Single changes to a nanobody modelled against a DNA repair methyltransferase

The starting design was a 118-residue nanobody (VHH), and its target was methylated-DNA--protein-cysteine methyltransferase from Arachidicoccus soli, possibly a single domain of that protein. All structures were computed rather than measured, as was every verdict on whether a change strengthened, weakened or maintained binding. Residues are numbered sequentially along each chain, without an antibody numbering scheme.

Target sequence: MIFRRKQSNIAFSKKSSISRYYITFTKDTMLYYSYIETPVGLMQIEANEVATTSILFVDEKEDDIEESSLTKMAAKQLNEYFDKKRKSFNIPLAIDGSAFQQSVWEHVEGIPFGKTATYLHVSKQLNNAGSVRAVGAANGKNRFAIVIPCHRVIAANGGLTGYAWGLWRKEWLLQHEGVIKQTKLFD

Starting nanobody: QVQLQESGGGLVQAGGSLRLSCAASGTTISNYPNGWYRQAPGKEREFVATITKSGNRFYADSVKGRFTISRDNAKNTVYLQMNSLKPEDTAVYYCAVFGNGPDSSEYWGQGTQVTVSS

Modelled complex:
């Protein structure tokens, strides 16, 4: 199996001077991978030459992969997060999603370590209080586990409701960040 | 049907040891992360230990150096060896097997009581 994978149909435009890239045009490129073992499973970091393209929980490593400075840097920052030595990330991201999804993820990215926001709060920041379900759906399409912190978005009653990588991971991450301190029984 | 059955809990004096077992049926636990969690009365459920698919092991700070998670794939069983027990370790201990993805199955045992007397 070829471990360097061309990522066809990706073009980047930088939205601002911040470390975020948006896919607007297509171009062949090389893909690089790093993996980390965490208390909540194996994570795969995927990047092209300019930005991280995904951070996902996976079942197993791919064979014959090549690392890059970007994937190693992202891996280091995630390891520091799990070691309680890092609370925020400086990782260039290649964002691929609808305008609405990008707006949701931009607001979610602003939620600090150890804090939460409700789906309703995020919906209100987007001038659409009726889109709580749509905010949840956008969070379900997040390709950047932890770095875009959709685990920090909860229901108004404190319920966790959903997470793209399973509620047990969401609960673990919130406890790790010091959020869940109240007595709760299993559902 | 997936079933998890804990055993090995009980009353023990501080400084003592217990070994918890969690026998699984209806799934192959070595395909997934396996974990131990605990819940004391009036407190939230807290993480104790995880063993990954690859066999890597992680622990809560409060139990590092005292507890060891292990797995016997042939017996489809995960263990928690608990040494140097403290009254603060008193809780119901649950084993768990977790799948991946947004609709991933969570399987929990019924729990086993561990009581550490001073």
């Amino acid at each position: 199996m070829i471990f360097r994978r061309k990522q066809s149909n990706i073009a980047f435009s930088k939205k601002s001077s911040i470390s975020r890239y948006y896919i607007t045009f297509t171009k062949d490129t090389m893909l690089y991978y790093s993996y980390i073992e965490t208390p909540v499973g194996l994570m795969q970091i995927e990047a092209n030459e300019v930005a991280t393209t995904s951070i996902l929980f996976v079942d197993e490593k791919e064979d014959d992969i090549e690392e890059s400075s970007l994937t190693k840097m992202a891996a280091k920052q995630l390891n520091e997060y799990f070691d309680k030595k890092r609370k925020s990330f400086n990782i260039p991201l290649a964002i691929d999603g609808s305008a609405f999804q990008q707006s949701v993820w931009e607001h979610v990215e602003g939620i600090p370590f150890g804090k939460t926001a409700t789906y309703l709060h995020v919906s209100k920041q987007l001038n659409n209080a009726g889109s709580v379900r749509a905010v949840g759906a956008a969070n379900g399409k997040n390709r950047f586990a932890i770095v875009i912190p959709c685990h920090r978005v909860i229901a108004a009653n404190g319920g966790l409701t959903g997470y793209a990588w399973g509620l047990w991971r969401k609960e673990w991450l919130l406890q790790h960040e010091g959020v869940i301190k109240q007595t709760k029984l299993f559902d | 049907q997936v079933q998890l059955q804990e055993s090995g809990g009980g009353l023990v004096q501080a400084g003592g040891s217990l070994r918890l077992s969690c026998a699984a049926s209806g799934t192959t636990i070595s395909n997934y992360p396996n974990g131990w969690y605990r819940q004391a009365p009036g407190k939230e459920r807290e993480f104790v230990a995880t063993i990954t698919k690859s066999g890597n092991r992680f622990y809560a700070d409060s139990v590092k150096g005292r507890f060891t998670i292990s797995r016997d794939n042939a017996k489809n069983t995960v263990y928690l060896q608990m040494n140097s027990l403290k009254p603060e370790d008193t809780a119901v201990y649950y084993c768990a097997v977790f799948g991946n993805g947004p609709d991933s199955s969570e399987y929990w045992g019924q729990g086993t009581q561990v009581t550490v007397s001073s």

The nanobody sat on the target using two of its binding loops, CDR2 and CDR3, and part of its framework. In CDR2, Thr52 and Ser54 hydrogen-bonded to the target's Glu37, Thr50 bonded to the backbone of Pro39, Phe58 lay across Glu37, Thr38 and Pro39, and Lys53 formed a salt bridge with Glu60. In CDR3, Asn100 bonded to the target's Asp59 and Arg169, Pro102 rested on Ala164, and Phe98 and Glu106 lay against the helical Trp168. From the framework, Phe47 met the target's Trp172, Arg45 paired with Glu171, and Glu44 and Tyr94 reached the C-terminal tail. Each candidate carried one change to the working design, meaning the best design up to that point, and was compared with it.

Status of N100Q, in CDR3: predicted affinity stayed about level with the starting design. Asn100 had lain against the target's Asp59 and hydrogen-bonded to both Asp59 and Arg169. Glutamine, the same amide on a longer stem, kept the packing and the bond to Arg169 but gave up the bond to Asp59, apparently at little cost. The change was not carried forward.

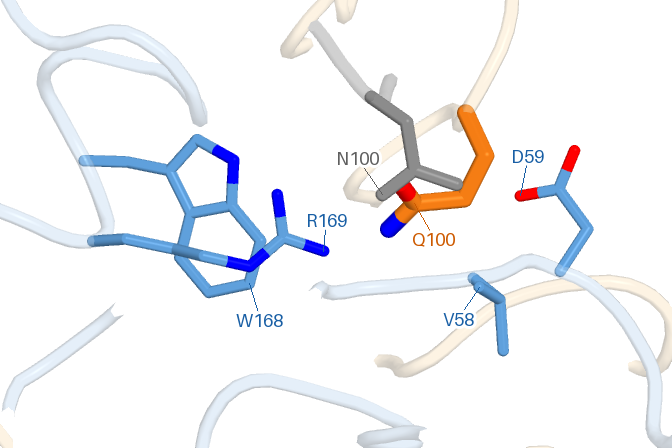
N100Q near the target's Val58, Asp59, Trp168 and Arg169, with the old side chain in gray, the new one in orange and target residues in blue. Here and below, any dashes link polar atoms that lie close in one sampled model; some don't hold up in repeat predictions, and the text doesn't count them.

Carrying G101R, the binder was expected to attach less firmly. Gly101 in CDR3 had only grazed the target's Ala164, Trp165, Gly166 and Arg169, and with arginine there the complex had no reliable pose. A long, positive side chain may have been hard to accommodate so near Arg169, or the loop may have needed the backbone freedom of glycine. Gly101 stayed.

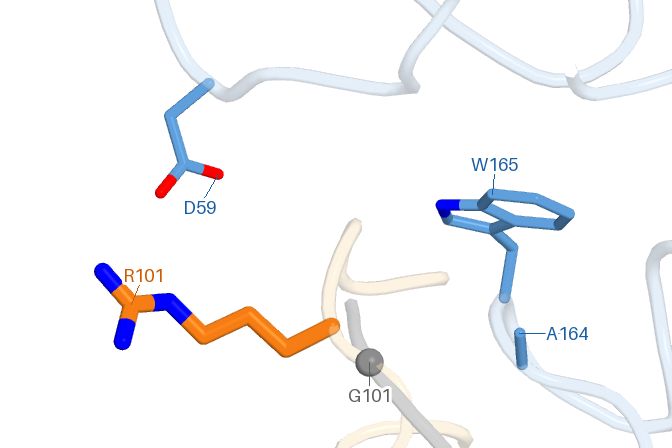
G101R beside the target's Asp59, Ala164 and Trp165.

In terms of predicted binding, K53H made the binder inferior to the working design. Lys53 in CDR2 had formed a salt bridge with the target's Glu60, whereas the histidine version could not be placed with confidence. Histidine is shorter and mostly uncharged at neutral pH, so it was probably a poor partner for this acidic loop. Lysine was retained.

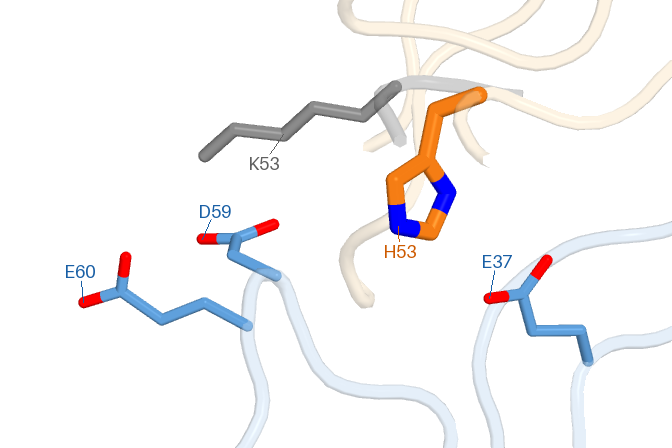
K53H with the target's Glu37, Asp59 and Glu60.

With P102K, the binder was predicted to grip the target far better. Pro102 in CDR3 had rested on the target's Ala164, while the lysine merely brushed Phe57, so its own contacts did not explain the gain. Next door, however, the backbone of Gly101 now hydrogen-bonded to the target's Asp59 and Arg169. The binder's Asn100 lost its bond to Arg169, and its Tyr94 left the target's Phe186. Removing the rigid proline ring plausibly let the loop settle differently, and a positive charge may also have suited the acidic region around Asp59. This candidate became the working design.

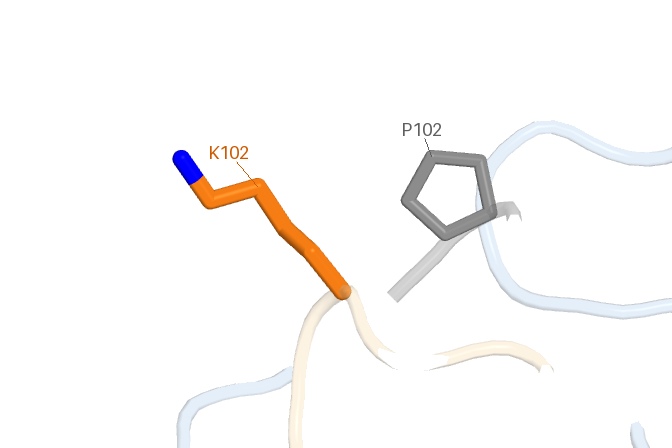
P102K, with the old binder laid onto the new pose and no target residue near enough to be drawn.

Next came G101K, which was computed to hurt binding badly. The backbone of Gly101 had been bonded to the target's Asp59 and Arg169, and lysine kept only the link to Asp59. The binder's Asn100 also came off Asp59, and its Glu44 moved close to the like-charged Glu171 of the target, though Thr52 gained packing on Glu37. As with arginine, the likely trouble was a long, positive side chain at a spot suited to glycine. The change was dropped.

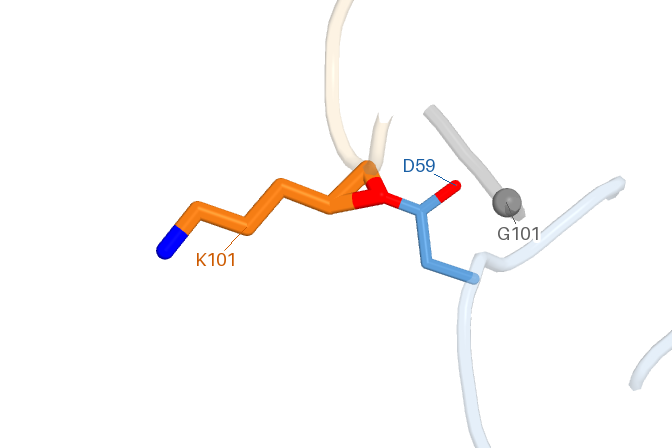
G101K near the target's Asp59, with the old binder laid onto the new pose.

Summary for N100Q, now tried alongside Lys102: a large predicted setback. Asn100 had simply lain against the target's Asp59, and glutamine kept that contact while adding a hydrogen bond to Arg169. The contacts therefore did not account for the loss. A change that had been neutral in the starting design was costly here, perhaps because the rearranged loop had less tolerance for extra length. Asn100 stayed.

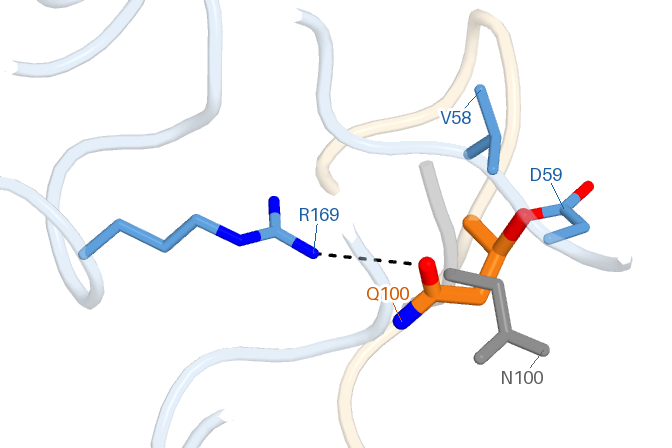
N100Q with the target's Val58, Asp59 and Arg169.

Status of F98R, in CDR3: predicted affinity fell below that of the working design. Arginine lay against the target's Trp168 as phenylalanine had, and new hydrogen bonds ran from the binder's Asn56 to Glu37 and from its Asn100 to the backbone of Leu42 and Asp59. Against that, the binder's Arg45 lost its salt bridge with Glu171, and its Glu106 lost a bond to the Trp168 backbone. A charged group here seemed to unsettle the fit along the target's helix, and Phe98 was kept.

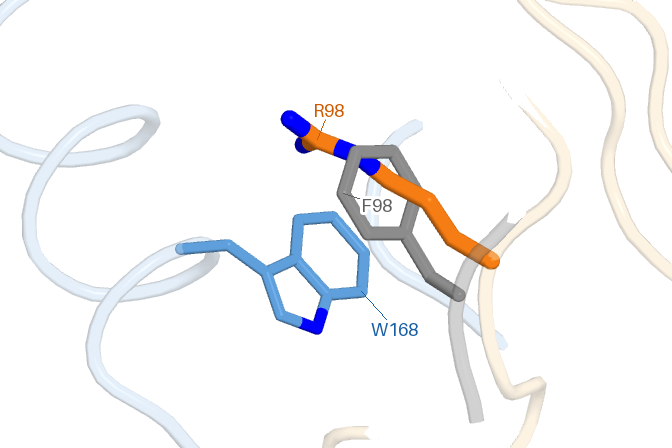
F98R against the target's Trp168.

Carrying F58R, the binder was expected to attach much less firmly. Phe58 in CDR2 had covered the target's Glu37, Thr38 and Pro39, and no dependable pose emerged without it. Although arginine could in principle pair with Glu37, the site appeared to call for a flat, nonpolar face. The working design was unchanged.

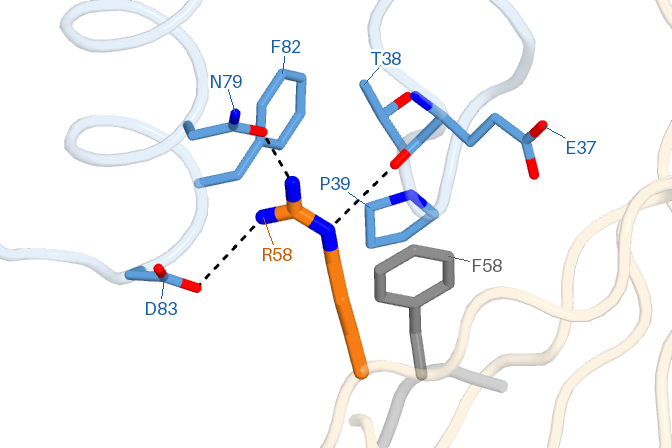
F58R with the target's Glu37, Thr38, Pro39, Asn79, Phe82 and Asp83.

As for F58L, it left the binder far inferior to the working design in predicted binding. Leucine preserved the nonpolar character of the position, yet the packing across the target's Glu37 to Pro39 again gave way to an uncertain pose. Hydrophobicity alone was evidently not enough, possibly because a short, branched side chain could not cover the same surface. It was set aside.

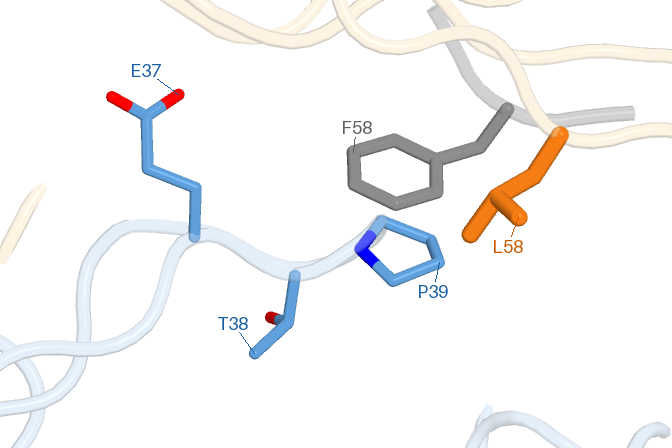
F58L beside the target's Glu37, Thr38 and Pro39.

With F58M, the modelled grip on the target was far worse. Methionine is longer and more adaptable than leucine, but it too yielded no trustworthy pose. Together, the three substitutions suggested that the aromatic ring itself mattered where it lay over the target's Glu37 to Pro39, which fits the known tendency of such rings to stack on proline. Phe58 remained.

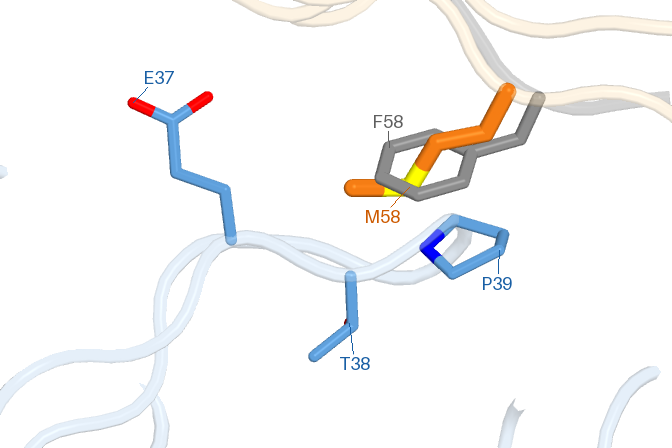
F58M beside the target's Glu37, Thr38 and Pro39.

Then came S54Y in CDR2, which was computed to help binding. Ser54 had offered a hydrogen bond to the target's Glu37. Tyrosine instead packed against Glu37 and Leu42 and bonded to the backbone of Lys61. The binder's Asn56 picked up a bond to Glu37 and its Lys53 gained one to the Asp59 backbone, while Gly101 lost its bond to Asp59. The ring probably filled space that serine had left open, with its hydroxyl reaching a more distant partner. S54Y joined P102K in the working design.

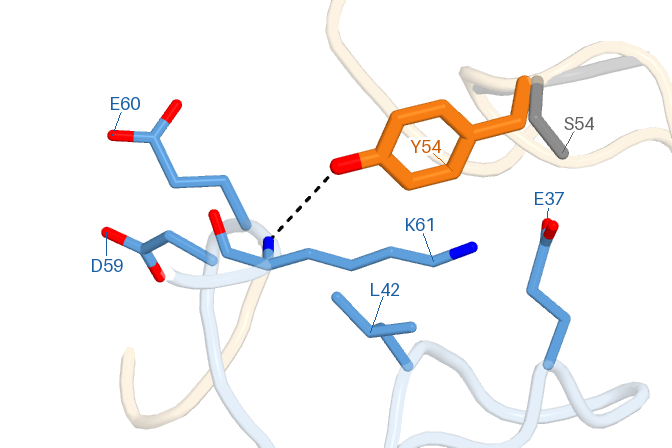
S54Y among the target's Glu37, Leu42, Asp59, Glu60 and Lys61.

Summary for E106D, in CDR3: a major setback in predicted binding. Glu106 had both lain against the target's Trp168 and hydrogen-bonded to its backbone, and aspartate kept only the packing. The binder's Gly101 also lost its bond to Arg169, although Asn100 gained one to Asp59. With the charge preserved, the likely cause was a side chain one carbon too short to reach the backbone. Glutamate was kept.

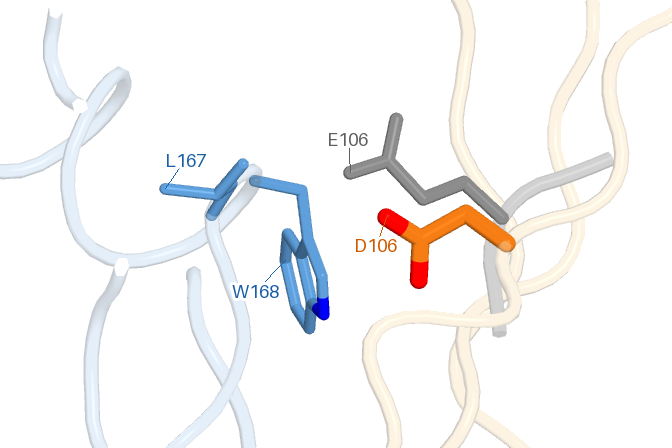
E106D next to the target's Leu167 and Trp168.

Status of N100Q, this time with both Tyr54 and Lys102 present: predicted affinity dropped sharply. Glutamine lay against the target's Asp59 just as asparagine had, and the binder's Gly101 even recovered its backbone bond to that residue. Again the contacts offered no explanation, but both designs containing Lys102 had preferred the shorter amide. The change was not adopted.

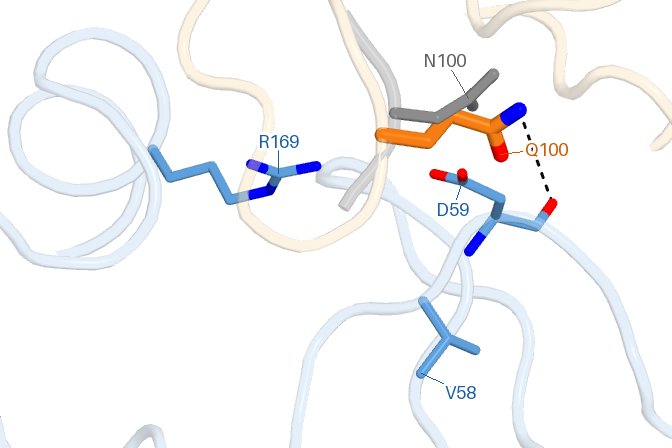
N100Q near the target's Val58, Asp59 and Arg169.

Carrying S105A, the binder was expected to attach about as firmly as before. Serine and alanine at this CDR3 position each made only glancing contact with the target's Trp168, so the hydroxyl seemed to contribute little. The working design kept Ser105.

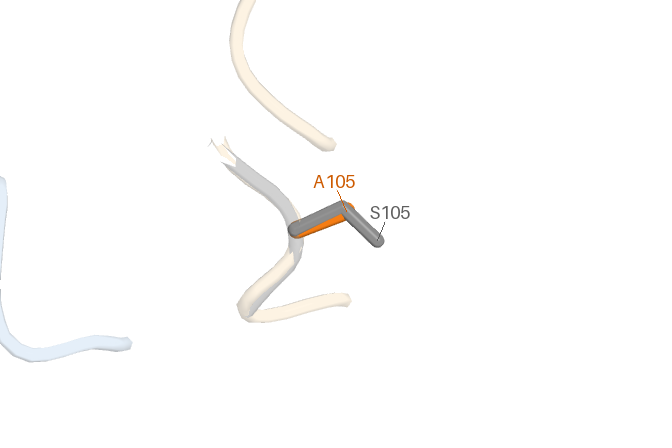
S105A, with no target residue close enough to be drawn.

For predicted binding, E106M put the binder far below the working design. Methionine still lay against the target's Trp168 but could not reproduce glutamate's hydrogen bond to its backbone. New bonds from the binder's Thr50 to Pro39, Gly101 to Asp59 and Ser104 to Trp168 did not compensate. Aspartate had offered the charge without the length, and methionine roughly the length without the charge, so the position appeared to need both. Glu106 stayed.

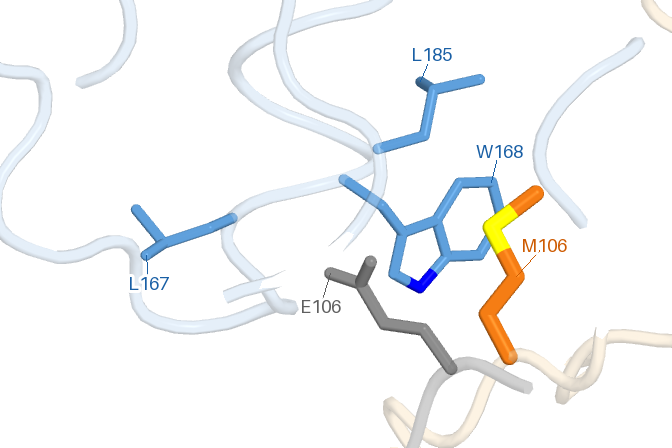
E106M with the target's Leu167, Trp168 and Leu185.

With P33L, the binder was predicted to grip the target better. Pro33 in CDR1 had made no lasting contact, whereas leucine reached both Val40 and Trp168 of the target. The binder's Thr50 traded its packing on Pro39 for a hydrogen bond to that residue's backbone. Leucine presumably filled a nonpolar gap between the target's loop and helix, bringing CDR1 into the interface. P33L was added to the working design.

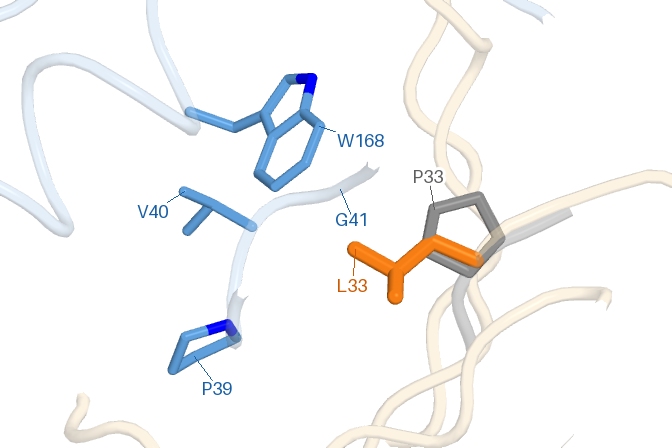
P33L with the target's Pro39, Val40, Gly41 and Trp168.

Turning to S104Y in CDR3, the change was computed to harm binding severely. Ser104 had just skimmed the target's Gly166 and Trp168. Tyrosine packed against Ala164 and Trp165 and hydrogen-bonded to the Ala164 backbone, so the contacts alone would have suggested a gain. The bulky ring may have strained the loop's fit, but that was not established. Serine was retained.

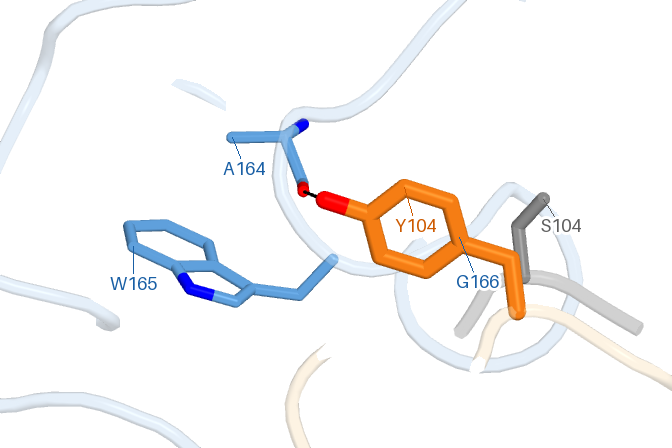
S104Y beside the target's Ala164, Trp165 and Gly166.

Summary for F98L: a roughly neutral change in predicted binding. Leucine took over phenylalanine's contact with the target's Trp168. Packing appeared between the binder's Leu33 and Gly41, its Tyr37 and Trp172, and its Thr50 and Pro39, while Thr50 lost its hydrogen bond and Asn100 came off Asp59. Set beside the arginine result, this suggested that position 98 needed a nonpolar side chain but not necessarily a ring. Phe98 stayed.

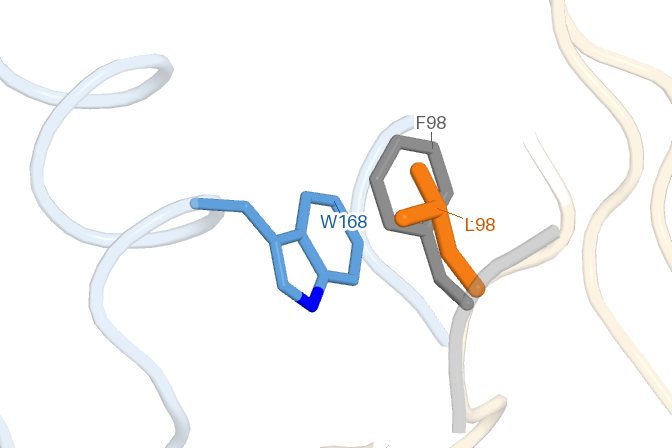
F98L against the target's Trp168.

The best design overall carried P33L, S54Y and P102K. Its predicted binding was far better than that of the starting design, and its interface was modelled with confidence.

Final nanobody: QVQLQESGGGLVQAGGSLRLSCAASGTTISNYLNGWYRQAPGKEREFVATITKYGNRFYADSVKGRFTISRDNAKNTVYLQMNSLKPEDTAVYYCAVFGNGKDSSEYWGQGTQVTVSS

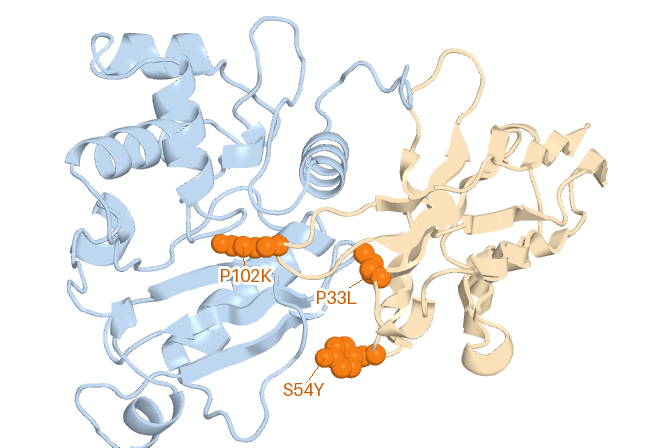
The whole final complex, with the target in pale blue, the binder in pale orange and the side chains that differ from the start as orange spheres.

The predictions favored a binder that spanned the target's Glu37 to Leu42 stretch, its acidic loop around Asp59, and the helix bearing Trp168. On the first two, they favored an aromatic ring at binder position 58 over Pro39, tyrosine at 54 reaching Leu42 and Lys61, and lysine at 53 facing the acidic loop, with Thr50, Thr52 and Asn56 supplying hydrogen bonds. Around the target's Trp168, they favored leucine at 33, phenylalanine or leucine at 98, and glutamate at 106, although the glutamate's backbone bond was not evident in the final model. The binder's Phe47 on Trp172 and its Glu44 and Arg45 at Gln175 completed the interface but were never varied.

Within CDR3, the predictions favored glycine at 101, whose backbone bonded to the target's Arg169, lysine over proline at 102, and asparagine at 100 once that lysine was present. Position 105 accepted serine or alanine. They argued against losing the ring at 58, histidine at 53, arginine at 98, long positive side chains at 101, tyrosine at 104, and a shortened or uncharged residue at 106. Added bulk was rewarded where CDR1 and CDR2 appeared to leave space unfilled, while in CDR3 extra contacts were no guarantee of better predicted binding.